The target is an HNH endonuclease signature motif containing protein from Actinomycetes: MTASDRFWSKVAGDSVEQCWLWQAATNNFGYGRFSVPGRASGYVMAHRWAYEQMRADIPVQLVLDHLCQNPTCVNPWHLEPVSRRVNALRGRLWESEKTHCAQGHPYDNTNTRRTKRGHRACRTCTTEGVRRWRARQALLAP

The starting binder is a nanobody: QVQLQESGGGLVQAGGSLRLSCAASGSLSSSYVAGWYRQAPGKQREFVAISYQSFTLYAGSVKGRFTISRDNAKNTVYLQMNSLEPEDTAVYYCNVYVGNDEYWGQGTQVTVSA

Co-folded model of the target and the binder:
Amino acid sequence: MTASDRFWSKVAGDSVEQCWLWQAATNNFGYGRFSVPGRASGYVMAHRWAYEQMRADIPVQLVLDHLCQNPTCVNPWHLEPVSRRVNALRGRLWESEKTHCAQGHPYDNTNTRRTKRGHRACRTCTTEGVRRWRARQALLAP
Amino acid sequence: QVQLQESGGGLVQAGGSLRLSCAASGSLSSSYVAGWYRQAPGKQREFVAISYQSFTLYAGSVKGRFTISRDNAKNTVYLQMNSLEPEDTAVYYCNVYVGNDEYWGQGTQVTVSA
């Protein structure tokens, strides 16, 4: 089985316009890992491998930005080579525009923690009080 | 730099089959992404199929009926269309990506009569 056959067997997609989702191992940020014999790390990033196979070589100082904002996507037409600075800035701007978590609690200094991915996490949502409230609401459903 | 010529279109009755060909001339690398798209009158162009090495994708409406294939020795891409329906009536376009460069053919008409 060639490396290409092995790679594409781990990809799911239904059209050229949609995300092509990596189905195998990912890192903590959700980026796909593709095992490659002979690499010191043992793998390459799946979206980078797909881009270089189907589009073009990526200059060494550039990284790929996911225009679809889905880190498991390997569709080369959803990827843009950018500087690490631009990639980091785009991530910060998207995250910085949020004022509240999904449950409506504010991202203020006392309620905000940073995850390993650099996203904000709501401290209030992790308390047992919110868990108990949800459980009670499920029992009281109309 | 790359020129694409479709052929194999025509008139066919529902349930019939056609095989489209797309001959490429000019500079193709050993590796390219090939595809078929179609456009019915009054509609936007829609995806039909793509192929890259062992990787293929099909639009849901043609899955199981259409097969994309290629003959790299002839620089030719094929679309085998089986169980044709009147809704498959469209101009079919061949498309190729070589790196970041995109090429299109002029199209070939497929008409499926009831």

The site combines the target's nonpolar Trp8, Val16, Trp20, Met54 and Trp77 with charged residues, including Asp14, Glu17, Arg55 and Asp57. The nanobody meets it mainly through CDR2, helped by CDR1, CDR3 and the framework. Numbering runs sequentially along each chain, and every edit is to the binder. All structures and outcomes here are computed predictions about the interface, not measurements.

In the first round, binder Tyr52 lies against target Trp8, Gln53 and Met54 and hydrogen-bonds to that glutamine's backbone, while binder Gly99 grazes target Met54 and Arg55. Does Y52R+G99P give better predicted affinity than the starting design has?

No, far poorer, and no reliable binding pose emerges. A charge on a nonpolar patch or a proline stiffening CDR3 could be responsible.

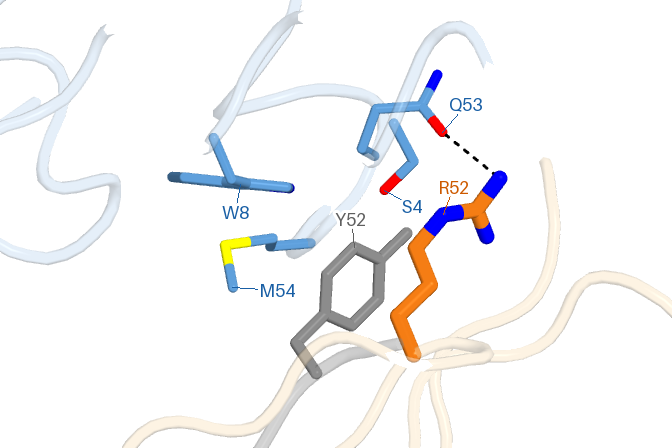
Y52R is shown with the old side chain gray, the new one orange, and target Ser4, Trp8, Gln53 and Met54 blue. The close-ups each come from a single predicted structure, whose polar contacts are dashed; the discussion ignores those that don't recur across predictions.

Binder Ser54 hydrogen-bonds to target Asp5, and binder Gly99 skims target Met54 and Arg55. Is S54T+G99A a predicted improvement over the running best?

No, it is a large step backward, with the binder's placement uncertain. Each edit adds only a methyl group, and the contacts do not explain so large a loss.

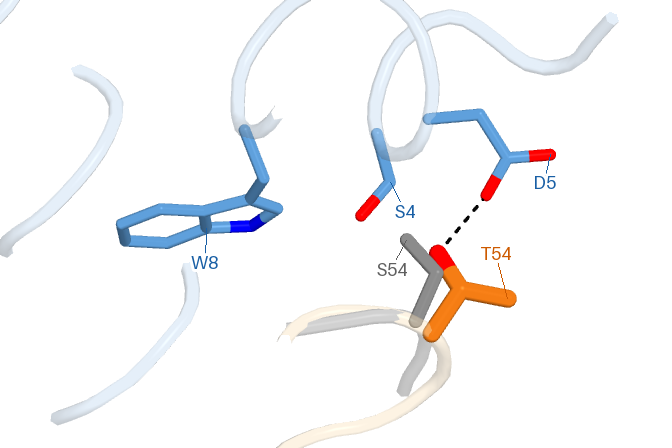
S54T is shown with target Ser4, Asp5 and Trp8.

Binder Tyr52 covers target Trp8, Gln53 and Met54, bonding to the glutamine's backbone, and the binder's own Gln53 hydrogen-bonds to target Ser4. Good or bad for predicted binding: Y52F+Q53E?

Good, and this becomes the running best. Binder Phe52 keeps the packing without the hydrogen bond, and binder Glu53 still bonds to target Ser4. The ring seems to matter more than its hydroxyl, though either edit could supply the gain.

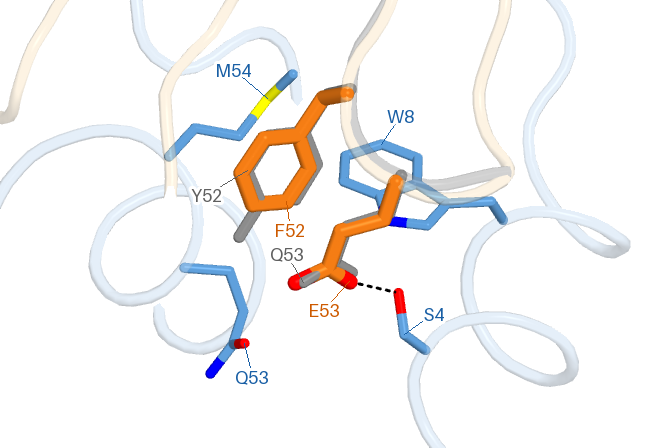
Y52F+Q53E is shown with target Ser4, Trp8, Gln53 and Met54.

Binder Glu53 bonds to target Ser4, and binder Leu57 rests on target Gly13, Ser15 and Trp20. In CDR3, Tyr97 meets target Trp77, while the binder's Asp101 has no lasting contact. How would you rate E53Q+L57K+Y97F+D101A for binding?

Very harmful, the prediction says, and it offers no dependable pose. With so many simultaneous edits, none can be ruled out individually.

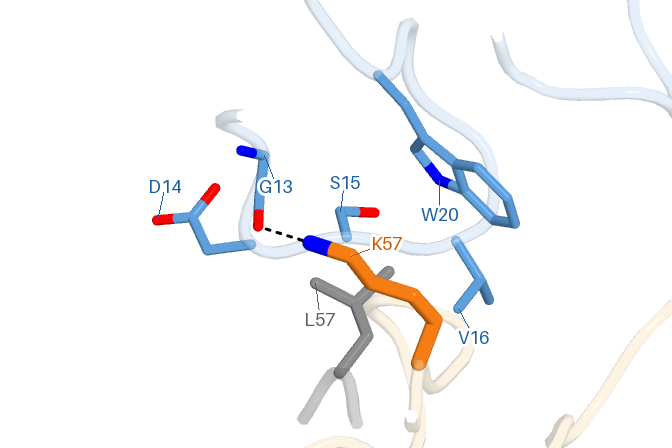
L57K appears beside target Gly13 through Val16 and Trp20.

Binder Phe52 contacts target Trp8, Gln53 and Met54, and binder Leu57 contacts target Gly13, Ser15 and Trp20. The binder's Ser54 bonds to target Asp5, and its Gly99 brushes target Met54 and Arg55. Is F52L+S54K+L57H+G99V likely to make the binder stickier?

No, it is predicted to be far less sticky and finds no settled position. Losing the ring at 52 while making 57 more polar may weaken packing against the target's tryptophans.

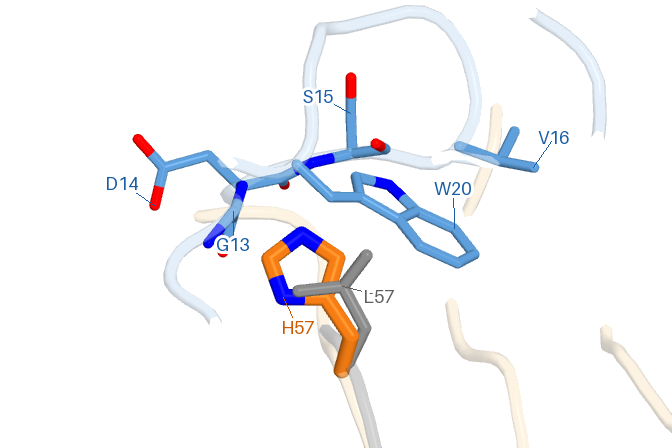
L57H, laid onto the earlier pose, appears with target Gly13 through Val16 and Trp20.

Binder Leu57 still sits on target Gly13, Ser15 and Trp20, and binder Tyr97 on target Trp77. Does L57N+Y97W give better modelled affinity than the running best has?

No, much poorer, with no trustworthy pose. Asparagine may offer target Trp20 too little nonpolar surface, or the larger ring at 97 may not fit.

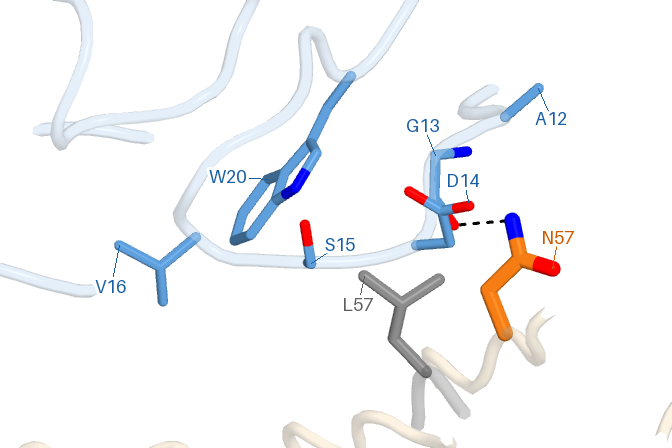
L57N is shown with target Ala12 through Val16 and Trp20.

Binder Phe52 lies on target Trp8, Gln53 and Met54, and binder Tyr97 on target Trp77. Is F52Y+Y97D a predicted improvement for binding?

No, it is a long step backward, and the complex is unresolved. Tyrosine at 52 supports a pose in the starting design, so suspicion falls mainly on Y97D, which swaps a ring beside a tryptophan for a short, charged group.

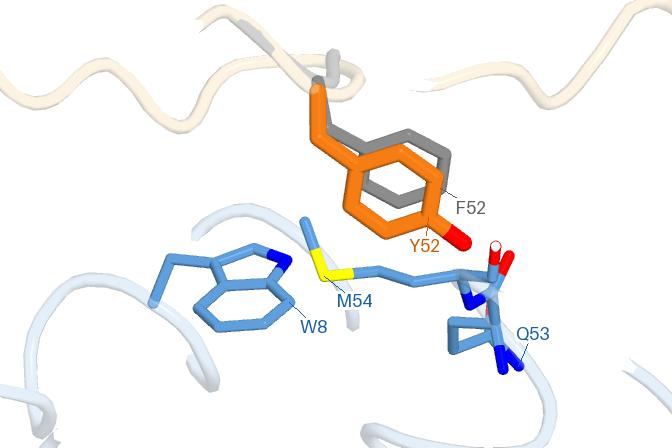
F52Y, overlaid on the earlier pose, appears with target Trp8, Gln53 and Met54.

Binder Phe52 and Phe55 both touch target Trp8 and Met54, the former also reaching target Gln53 and the latter target Trp20. Good or bad for predicted binding: F52W+F55M?

Very bad, with no clear docking arrangement. Both replacements are hydrophobic, which suggests that shape matters here as well as greasiness.

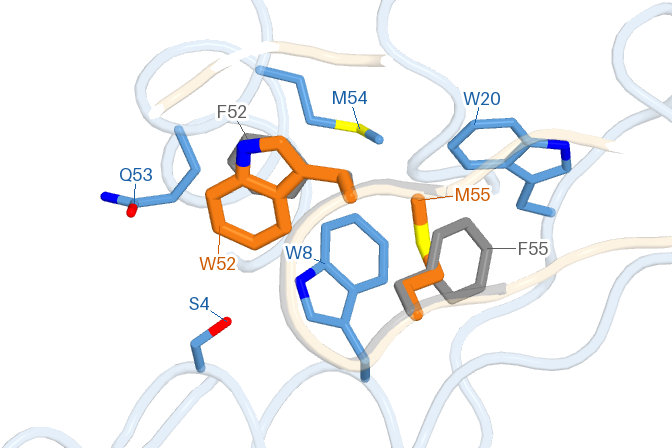
F52W+F55M, laid onto the earlier pose, appears with target Trp8, Trp20, Gln53 and Met54.

Binder Val33 touches target Met54 and Trp77, and binder Leu57 touches target Gly13, Ser15 and Trp20. The binder's Ala59 just reaches target Asp14, and its Tyr97 leans on target Trp77. How would you rate V33T+L57K+A59R+Y97H for binding?

Highly beneficial, by prediction, and all these edits carry forward. Binder Thr33 keeps its packing and adds a hydrogen bond to the target's Met54 backbone. Binder Lys57 bonds to the target's Gly13 backbone while lying along its Ser15, Val16 and Trp20. Binder Arg59 meets target Glu17, and binder His97 meets target Arg55.

The pose also shifts. Binder Phe47 and Ile50 gain target Trp77, and the isoleucine gains target Met54 too. Binder Tyr37, Phe47 and Ile50 lose target Val16, Ser15 and Trp20, respectively.

The new hydrogen bonds and positive charge near an acidic loop plausibly help, but no edit is isolated. L57K also belongs to an earlier losing set, so its value may depend on its companions.

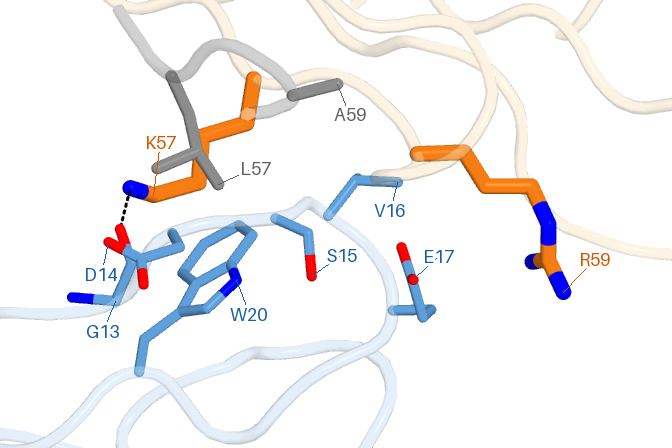
L57K+A59R is shown with target Gly13 through Glu17 and Trp20.

Binder Ile50 now contacts target Val16, Met54 and Trp77, and binder Phe52 contacts target Gln53 and Met54. Binder Lys57 and Arg59 line the target loop from Gly13 to Trp20. Is I50F+F52R+K57T+R59L likely to make the binder stickier?

No, it is expected to be far less sticky, and no firm pose results. Arginine at 52 again accompanies a loss, though crowding at 50 or losing the lysine's reach could also contribute.

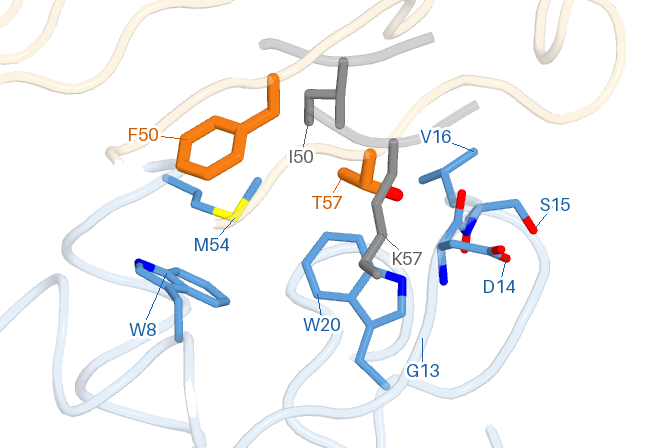
K57T+I50F appears with target Trp8, Gly13 through Val16, Trp20 and Met54.

Binder Thr33 bonds to the target's Met54 backbone and nestles against its Met54 and Trp77, while binder Phe55 touches target Trp8, Trp20 and Met54. Does T33S+F55Y give better predicted affinity?

No, far poorer, leaving the pose in doubt. Serine lacks a methyl group that may fill space, and tyrosine may push a hydroxyl into nonpolar surroundings.

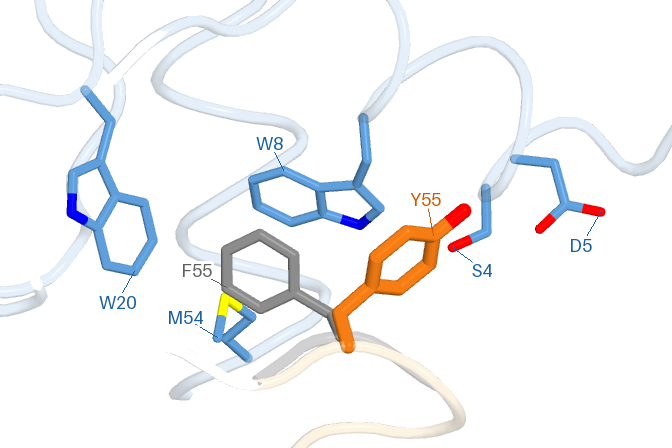
F55Y, overlaid on the earlier pose, appears with target Trp8, Trp20 and Met54.

Binder Phe55 still touches target Trp8, Trp20 and Met54, whereas binder Val98 has no consistent partner. Is F55I+V98N a predicted improvement over the running best?

Yes, and it takes over as the running best. Binder Ile55 touches only target Trp8, and binder Asn98 makes no stable contact. Elsewhere, binder Lys63 trades a hydrogen bond to the target's Asp14 backbone for a salt bridge with that residue. A smaller side chain at 55 may let the binder settle differently, though V98N could act indirectly.

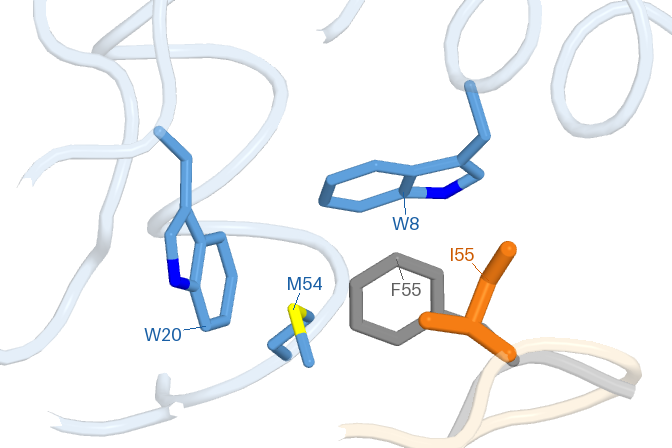
F55I is shown with target Trp8, Trp20 and Met54.

Binder Ile50 sits among target Val16, Met54 and Trp77, while binder Lys57 bonds to the target's Gly13 backbone and rests on its Trp20. Good or bad for predicted binding: I50T+K57S?

Very bad, with no convincing pose. Both replacements are small and polar, so they probably give up nonpolar packing, and serine may not reach the lysine's partner.

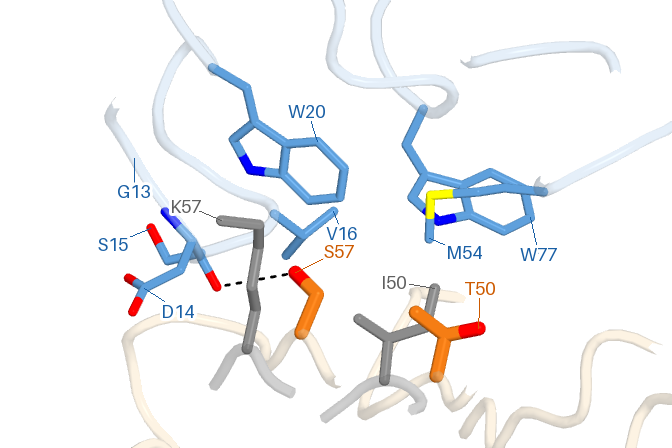
K57S+I50T appears with target Gly13, Val16, Trp20, Met54 and Trp77.

Binder Ile50 has those same neighbours, and binder Asn100 lies against target Asp57, hydrogen-bonding to its backbone and side chain. How would you rate I50L+N100K for binding?

About neutral in the prediction, so the running best stays. Binder Leu50 keeps target Met54 and Trp77 and exchanges target Val16 for Trp20. Binder Lys100 touches target Asp57 without the hydrogen bonds. Leucine's similar bulk seems acceptable, and charge attraction may offset the lost bonds.

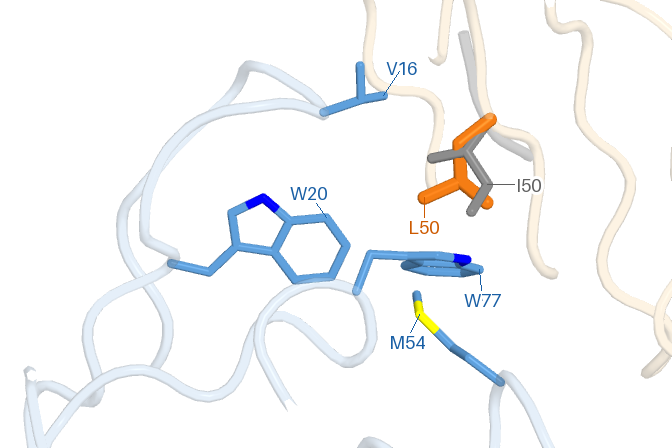
I50L is shown with target Val16, Trp20, Met54 and Trp77.

Binder Ile55 touches target Trp8, and binder Lys57 holds target Gly13 and Trp20. The binder's Arg59 now only grazes target Val16 and Glu17, and its His97 meets target Arg55. Is I55F+K57G+R59A+H97Y likely to make the binder stickier?

No, it is modelled as far less sticky and cannot be placed reliably. Apart from K57G, these edits restore earlier residues, so the missing side chain at 57 is a reasonable but unproven suspect.

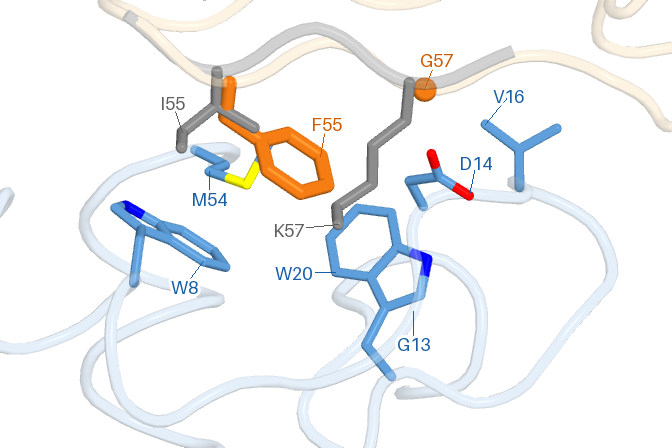
K57G+I55F appears with target Trp8, Gly13, Trp20 and Met54.

Binder His97 rests against target Arg55, and binder Asn100 hydrogen-bonds to target Asp57. Does H97R+N100I give better computed affinity than the running best has?

No, far poorer. Binder Arg97 still contacts target Arg55, bringing positive charges together, while binder Ile100 loses target Asp57 and merely brushes target Ala56. Repulsion and lost hydrogen bonds are both likely costs.

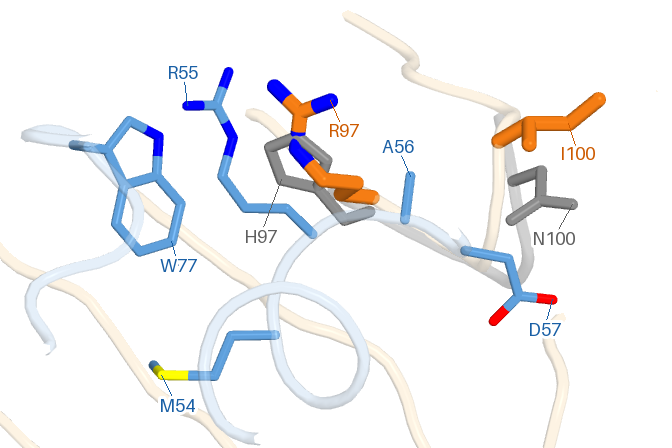
H97R+N100I is shown with target Met54 through Asp57 and Trp77.

Binder Ser54 now has no persistent contact, and binder Gly99 lightly touches target Arg55 and Ala56. Is S54R+G99A a predicted improvement?

No, it is on par and is not kept. Binder Arg54 skims target Asp5, binder Ala99 has no regular partner, and binder Asn100 gains contact with target Ala56. Both edited positions seem peripheral in this pose, even though G99A is part of a large loss in the starting design.

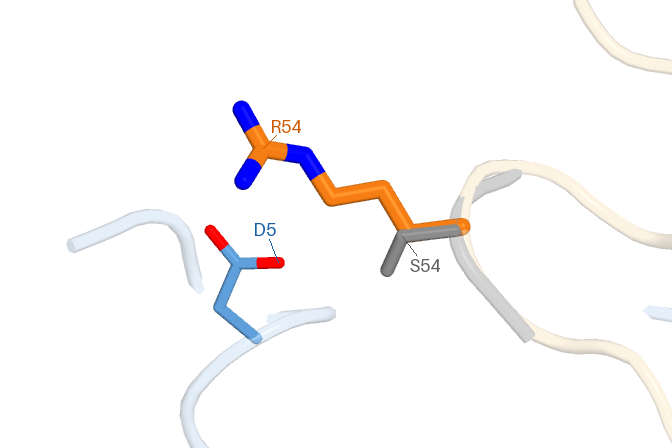
S54R is shown with target Asp5.

The best design overall carries V33T+Y52F+Q53E+F55I+L57K+A59R+Y97H+V98N and is predicted to bind far better than the start, with a confidently modelled interface: QVQLQESGGGLVQAGGSLRLSCAASGSLSSSYTAGWYRQAPGKQREFVAISFESITKYRGSVKGRFTISRDNAKNTVYLQMNSLEPEDTAVYYCNVHNGNDEYWGQGTQVTVSA

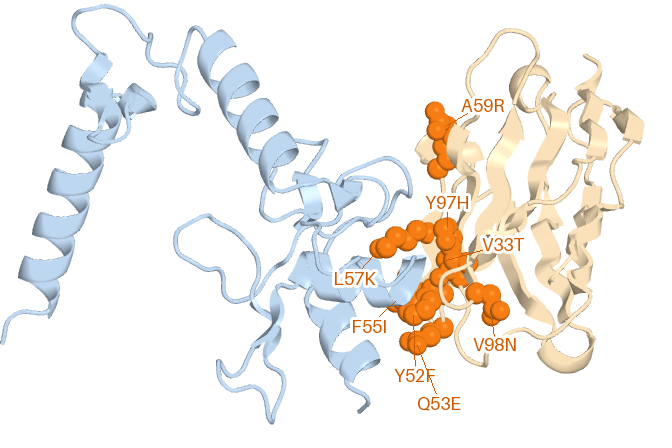
The whole final complex shows the target pale blue, the binder pale orange, and side chains that differ from the start as orange spheres.

The predictions favor a closely fitted nonpolar core, with binder Phe47, Ile50, Phe52 and Ile55 covering target Val16, Trp77, Met54 and Trp8. Position 50 appears to suit a medium aliphatic chain, 52 a phenyl ring, and 55 a compact hydrophobic group. At 33 and 57 they favor threonine and lysine, which combine packing with hydrogen bonds to the target's backbone.

Around that core, the favored design makes polar links: binder Tyr37 to target Trp77, Glu53 to target Ser4, Lys63 to target Asp14, and Asn100 to target Asp57. The backbones of binder Tyr58 and Gly60 bond to target Val16 and Glu17, and binder His97 lies against target Arg55.

The predictions disfavor variants with arginine at binder 52 or 97, very short side chains at 57, small polar or bulky residues at 50, or a nonpolar residue at 100. Because the edits come in groups, these preferences are inferences, best applied with the neighbouring residues in mind.